# Mutating a minibinder against a ring-hydroxylating dioxygenase beta subunit

A loop tyrosine, with an arginine beside it, marks this site on the beta subunit of a bacterial ring-hydroxylating dioxygenase. The site continues across an arginine-rich helix to a short strand and a second loop. The binder is a 64-residue miniprotein. All structures and binding outcomes here are computed predictions, and none comes from an experiment.

Target sequence: MSTATLEQAALGEAELREVTGFIYQEARLADESRYADWEALWTDDGVYWVPRAEGHDPNTHVSHIYDNRTRIATRVRQLLTGYRYSQEPASPMRRLISNVEIGRTDDGYEVGSNFMLIETVVQSTHAMRIWAGRTTHRLRRTDEGLKMAYKKVVLVNGDEAIPNLAFLI

Starting binder: SPTYEELSPRDQTLVDVIAEAYKRGFSDDEVKDLVYIYSGGPPDPEEFERRYQMLLEVYRERQQ

Predicted structure:
């Protein structure tokens, strides 16, 4: 098993702005509960994965999230409908993205980034909760621009029991 | 199959997911997706299928 560090690529300013702009757009759409627009970012073969620990294999370990494209659509529909009363209204939240590392791939980019997300739980205590971790995006260049083929989120406390989230992490 | 009351709290929650999803007009395939989602990405597809069918049977019996 390789734990290779994401290699930095030499990118021109416009390319760097485009790639980081995508990462910021993905975060903004999730933070603002714009779930249909967030879903539109995915390729048809997208995979959304939140393992319980780095190094896990989704075929042998339970994950918090492991969605193919069909389940991504179902998750979005569930979020759009307000499926669970305890999840309405959507929590105000905002995340910061930092430590962005970009590598080129054959058909796009692999991007590593850190995040810290602050949520106010308005459905109950109004307590502020902090979520933090590292995200790997795999972006594919398409005729419609960059799209997301893969999002992996490793949480700082990923091995703890967490509830199903009423937002996109 | 067990009754709803005989299920663990986790499995009772999953039957509730099935019931709410059908009430909201989700398709059969989407209901199965939601059970997978609320199960936390179970890795063994055959075990998931058996569990899903059991939960679905419990749901159907509660509808009678």

Each step mutates the parent, meaning the best binder so far.

## 1. G25Q, F26E, E30Q, Y36D

With G25Q, F26E, E30Q and Y36D, the design is predicted to bind far worse, and it has no reliable placement. In the parent, loop residue F26 lies against target R77 and Q78, while E30 in helix 2 forms a salt bridge with R77. Losing both ring and ion pair may be costly, even though the new acids suit the target helix's charge.

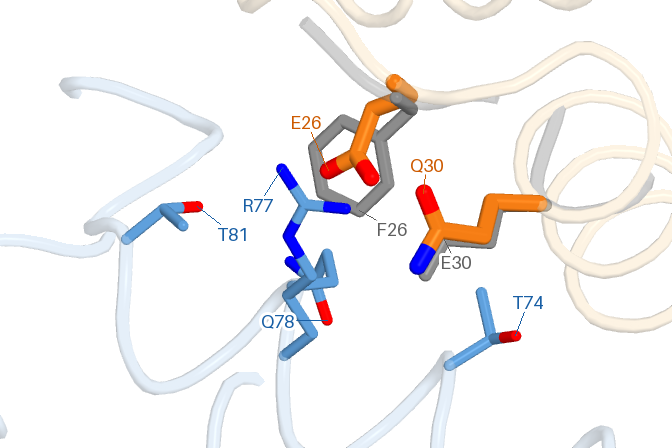
F26E and E30Q overlaid on the parent's pose near target R77 and Q78, with old side chains gray, new ones orange and target residues blue. Each close-up shows one of several predicted models, with close polar atoms joined by dashes; the text follows the consensus of the predictions, so the two can differ.

## 2. D16R, F26L, Y36Q, G41T

The combination D16R, F26L, Y36Q and G41T comes out far behind in the prediction. Its position on the target is uncertain. The binder gives up the rings of F26 and Y36, which rest on target R77 and R71. Aromatic faces pair well with arginine, so their removal is a plausible cause.

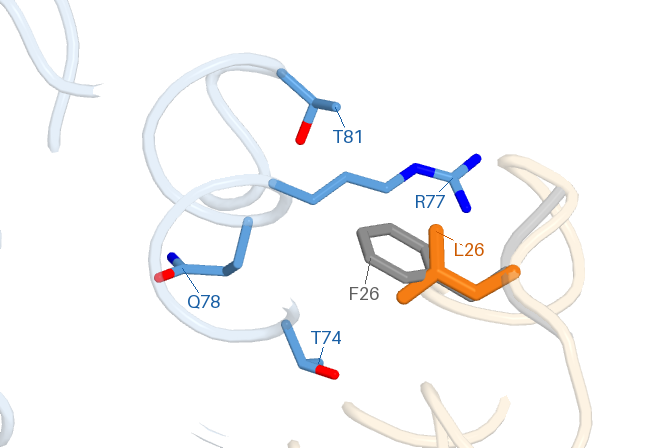
F26L overlaid on the parent's pose near target R77, Q78 and T81.

## 3. E20R, R24E, E30K, G40L

After E20R, R24E, E30K and G40L, computed binding goes down sharply. No dependable complex emerges. In the parent's arrangement, binder K30 would face the like charge of target R77. Leucine might also distort the binder loop where G40 makes a backbone hydrogen bond with target S63.

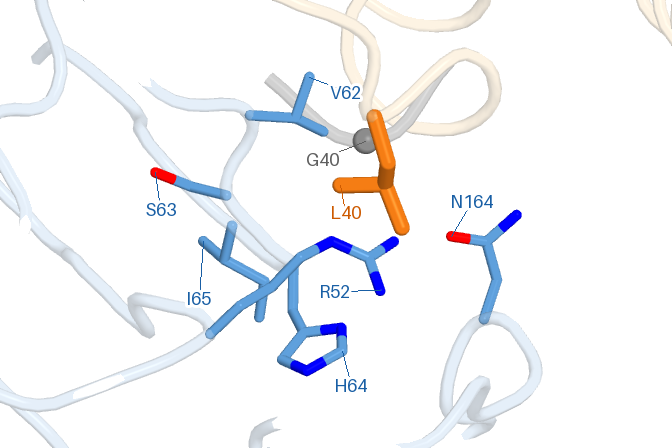
G40L overlaid on the parent's pose near target V62, S63, H64 and I65.

## 4. V17F

V17F alone is predicted to bind worse. In helix 1, the parent's V17 has a backbone hydrogen bond to target Y83. The phenylalanine instead presses against Q78 and Y83, and binder I37 gains contact with target R71. Added contact evidently need not help, perhaps because it comes at the expense of that bond.

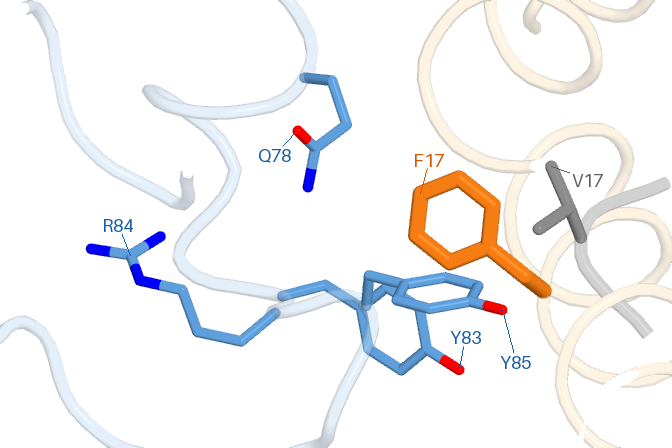
V17F beside target Q78, Y83, R84 and Y85.

## 5. A21L, F26V, E30V

A21L, F26V and E30V make the design much less likely to bind, by the model. It cannot be placed with confidence. Short, neutral valines offer target R77 neither a ring nor an opposite charge, and leucine adds bulk where binder A21 only grazes target Y83. Any of these could contribute.

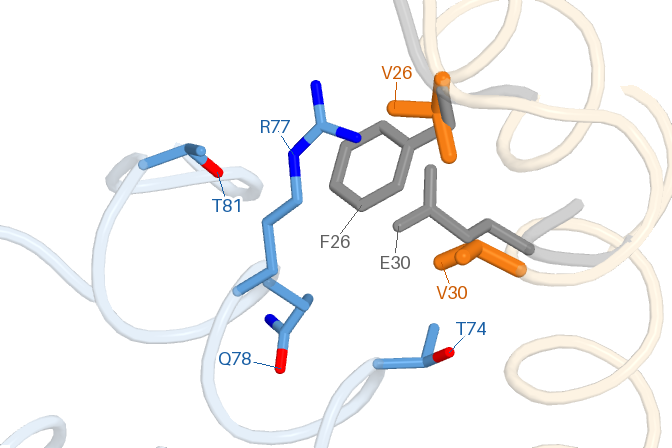
E30V and F26V overlaid on the parent's pose near target T74, R77 and Q78.

## 6. P43H

The P43H variant is expected to be a far weaker binder. In the parent, this loop proline nestles against target N59, T60, H61 and V62, whereas histidine leaves the docking uncertain. The single mutation suggests that proline's compact ring, its rigid backbone or both matter here.

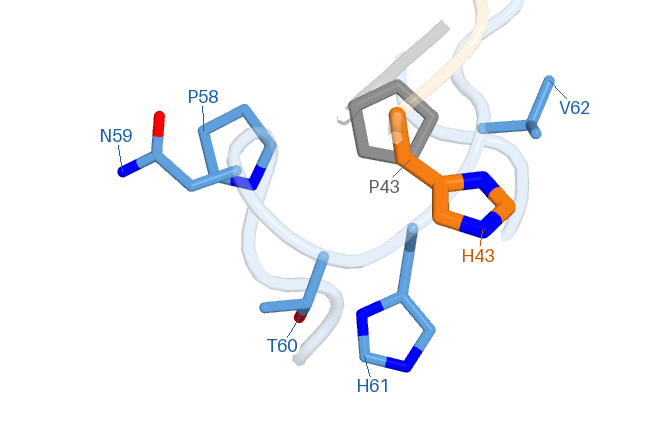
P43H beside the target loop from P58 to V62.

## 7. E30Y, D33N, I37Y, P43Y

Together, E30Y, D33N, I37Y and P43Y send computed binding far down. The model finds no convincing fit. In helix 2 of the parent, D33 hydrogen-bonds to target T74 and I37 leans on target R75. The variant removes two acids facing a basic surface and again replaces P43, which might alone explain the result.

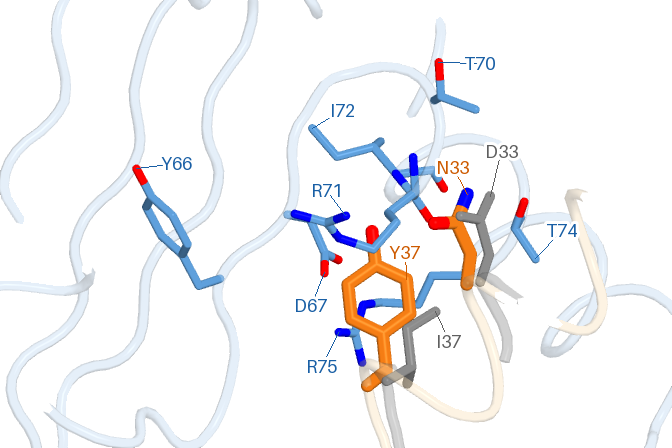
I37Y and D33N overlaid on the parent's pose near target R71, T74 and R75.

## 8. A21I, Y36Q, G41T

A design carrying A21I, Y36Q and G41T is predicted to bind much worse. Its placement is unresolved. As in step 2, it loses the ring against target R71 and puts a branched side chain at loop position 41, where glycine skims target H61, V62 and S63. The effects cannot be separated.

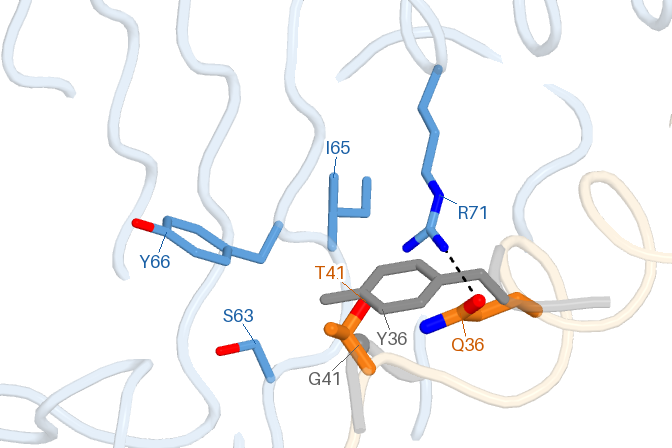
G41T and Y36Q with target S63, I65, Y66 and R71.

## 9. G41A

G41A comes out ahead in the prediction and becomes the parent. Where glycine made only glancing contact, alanine sits against target S63, I65 and Y66, suggesting that its methyl group fills a small space by the strand. Binder I37 reaches target L165, and binder Y38 gains contact with target Y85 and a hydrogen bond to the R84 backbone. The bond between binder G40 and target S63 is lost.

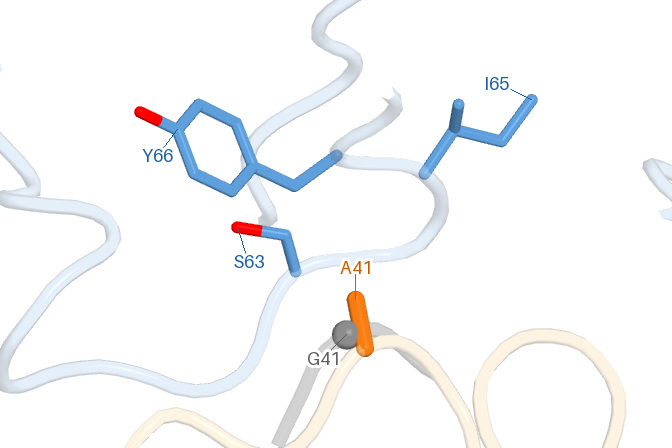
G41A beside target S63, I65 and Y66.

## 10. E30D, I37Q, Y38E

With E30D, I37Q and Y38E, binding is far less likely, by the model. No trustworthy pose remains. The parent's Y38 hydrogen-bonds to target Q78 and lies among Y83, R84, Y85 and L165. Making it and I37 strongly polar probably undoes hydrophobic packing along helix 2, while the shorter D30 may reach target R77 less easily.

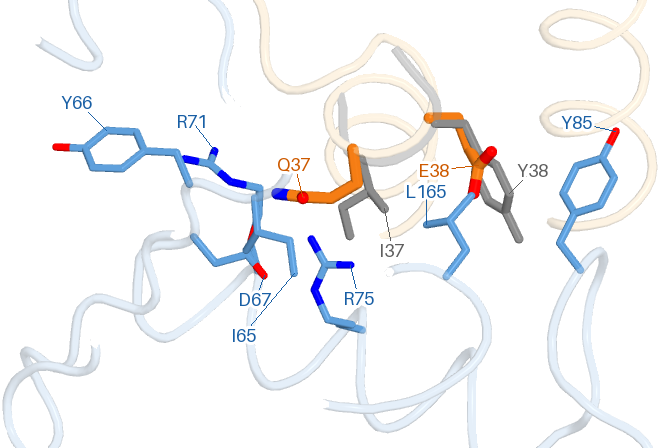
Y38E and I37Q overlaid on the parent's pose near target R75, Y85 and L165.

## 11. D16E, D29A, D44N

D16E, D29A and D44N raise computed binding, and all are carried forward. Binder residue 16 brushes target Y83 and R84 both before and after, and positions 29 and 44 make no persistent contact. Binder I37 and Y38 actually lose some packing, so the contacts do not explain the gain.

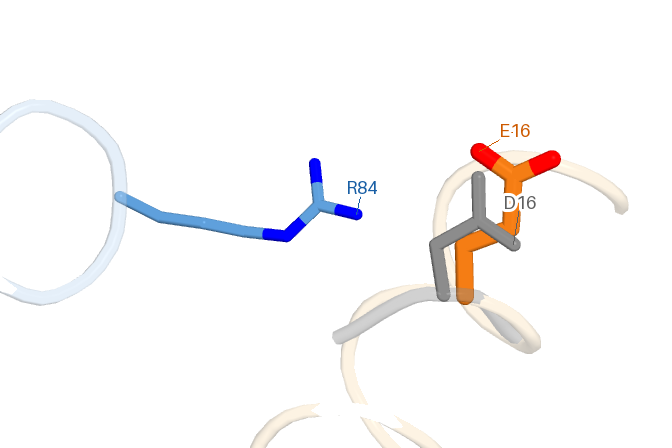
D16E near target R84.

## 12. E16D, V17I, E20L, A41G

The set E16D, V17I, E20L and A41G falls far behind in the prediction. The binder no longer docks reliably. Glycine removes the methyl group that helped in step 9, a likely cost. The helix 1 mutations may also disturb the contacts of binder V17 with target R84 and of binder E20 with target Y83.

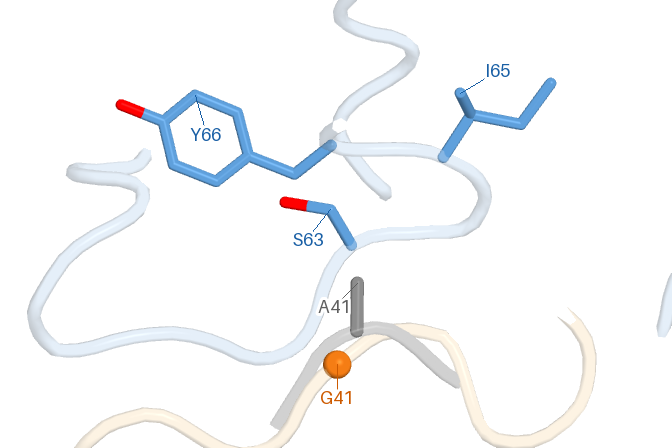
A41G beside target S63, I65 and Y66.

## 13. T3S, E16D, E20D, A41S

T3S, E16D, E20D and A41S give what is expected to be a stronger binder, the new parent. Binder S41 stays against target S63 and Y66 and adds a hydrogen bond to the Y66 backbone. Binder position 20 trades contact with target Y83 for a salt bridge with R84, and binder Y38 gains packing against target Q78. Since S3 and D16 make little or no contact, the new polar interactions are the likeliest contributors, though neither is tested alone.

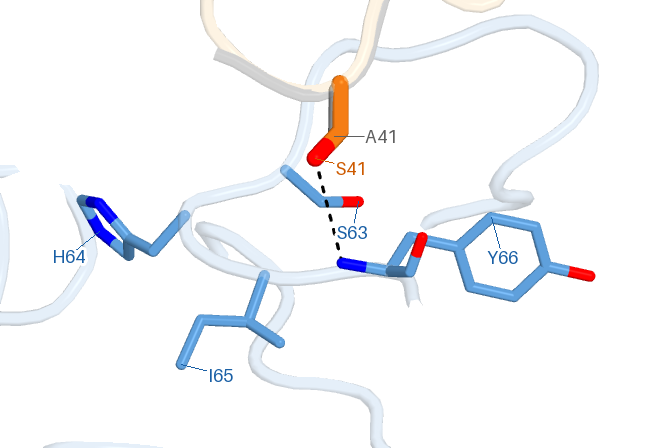
A41S beside target S63, H64, I65 and Y66.

## 14. T13K, D16E, F26M

On adding T13K, D16E and F26M, computed binding drops steeply. The parent's F26 spans target R77 and T81, but methionine keeps only R77. Binder K13 has no lasting contact, and E16 remains marginal. Binder E30 and Y38 lose packing against target T74 and Q78, respectively, and new contacts from helix 1 apparently fail to compensate.

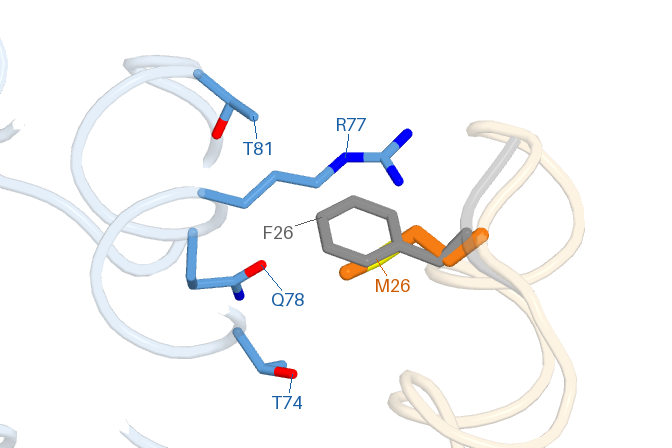
F26M with target T74, R77, Q78 and T81.

## 15. D20V, R24V, F26Q

The variant with D20V, R24V and F26Q is predicted to bind far worse. Both valines touch target Y83, but Q26 hardly reaches the target helix, and the binder shifts. The salt bridges to target R84 and R77 disappear, and binder R10 approaches the like-charged target R52. Nonpolar contact seems a poor substitute for these ion pairs.

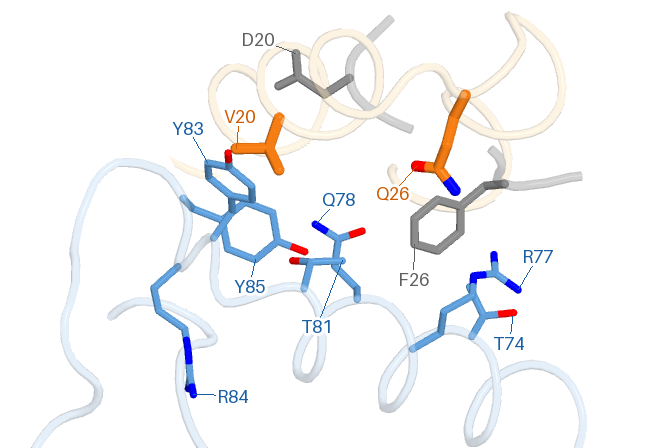
D20V and F26Q with target R77, Q78, Y83, R84 and Y85.

## 16. V17D, G25Y, D33Y, Y36I

V17D, G25Y, D33Y and Y36I leave the design much less likely to bind, by the model. Its pose is indeterminate. Binder V17 and G25 are peripheral in the parent, whereas D33 and Y36 both meet target R71, and D33 hydrogen-bonds to target T74. Replacing that acid and ring is a plausible cause.

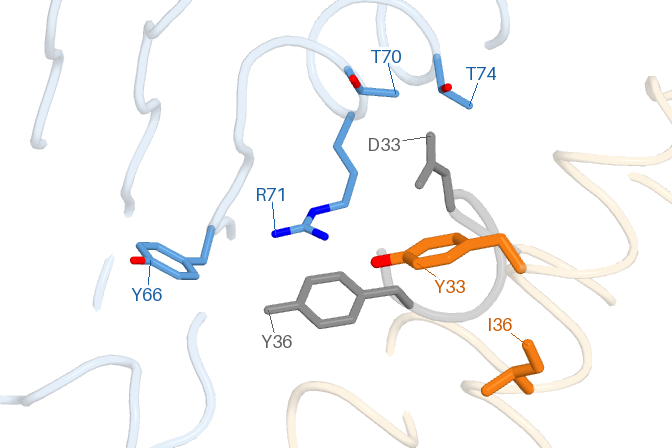
D33Y and Y36I overlaid on the parent's pose near target Y66, T70, R71 and T74.

## The final design and what the target wants

The best design is that of step 13, which is predicted to bind far better than the start. It carries T3S, E20D, D29A, G41S and D44N, with position 16 back at aspartate.

Final binder: SPSYEELSPRDQTLVDVIADAYKRGFSDAEVKDLVYIYSGSPPNPEEFERRYQMLLEVYRERQQ

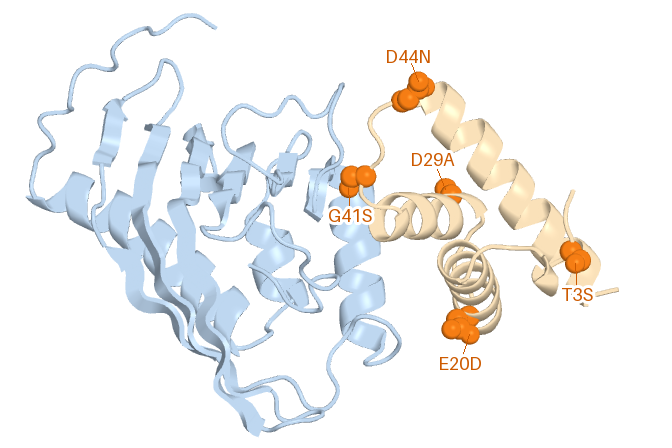
The final complex, with the target pale blue, the binder pale orange and side chains that differ from the start as orange spheres.

The predictions favor meeting the target's arginines with acids and aromatic rings: binder F26 and E30 at R77, binder D33 and Y36 at R71, and binder D20 at R84. Binder L34, I37 and Y38 supply hydrophobic packing across target T74, R75, Q78 and Y85, while binder R24 rests on target Y83. These preferences are inferred from contacts and combined mutations, so individual contributions remain uncertain.

Single mutations give clearer evidence in the binder loop, favoring proline over histidine at 43 and alanine over glycine at 41. The best design has serine at 41, still small and able to bond to the target strand, next to a G40 whose backbone again bonds to target S63.

The predictions argue against phenylalanine at binder position 17 and against replacing P43. Less directly, they disfavor larger side chains at 40 and 41, loss of the rings at 26, 36 and 38, and removal of the acids that face the target's arginines.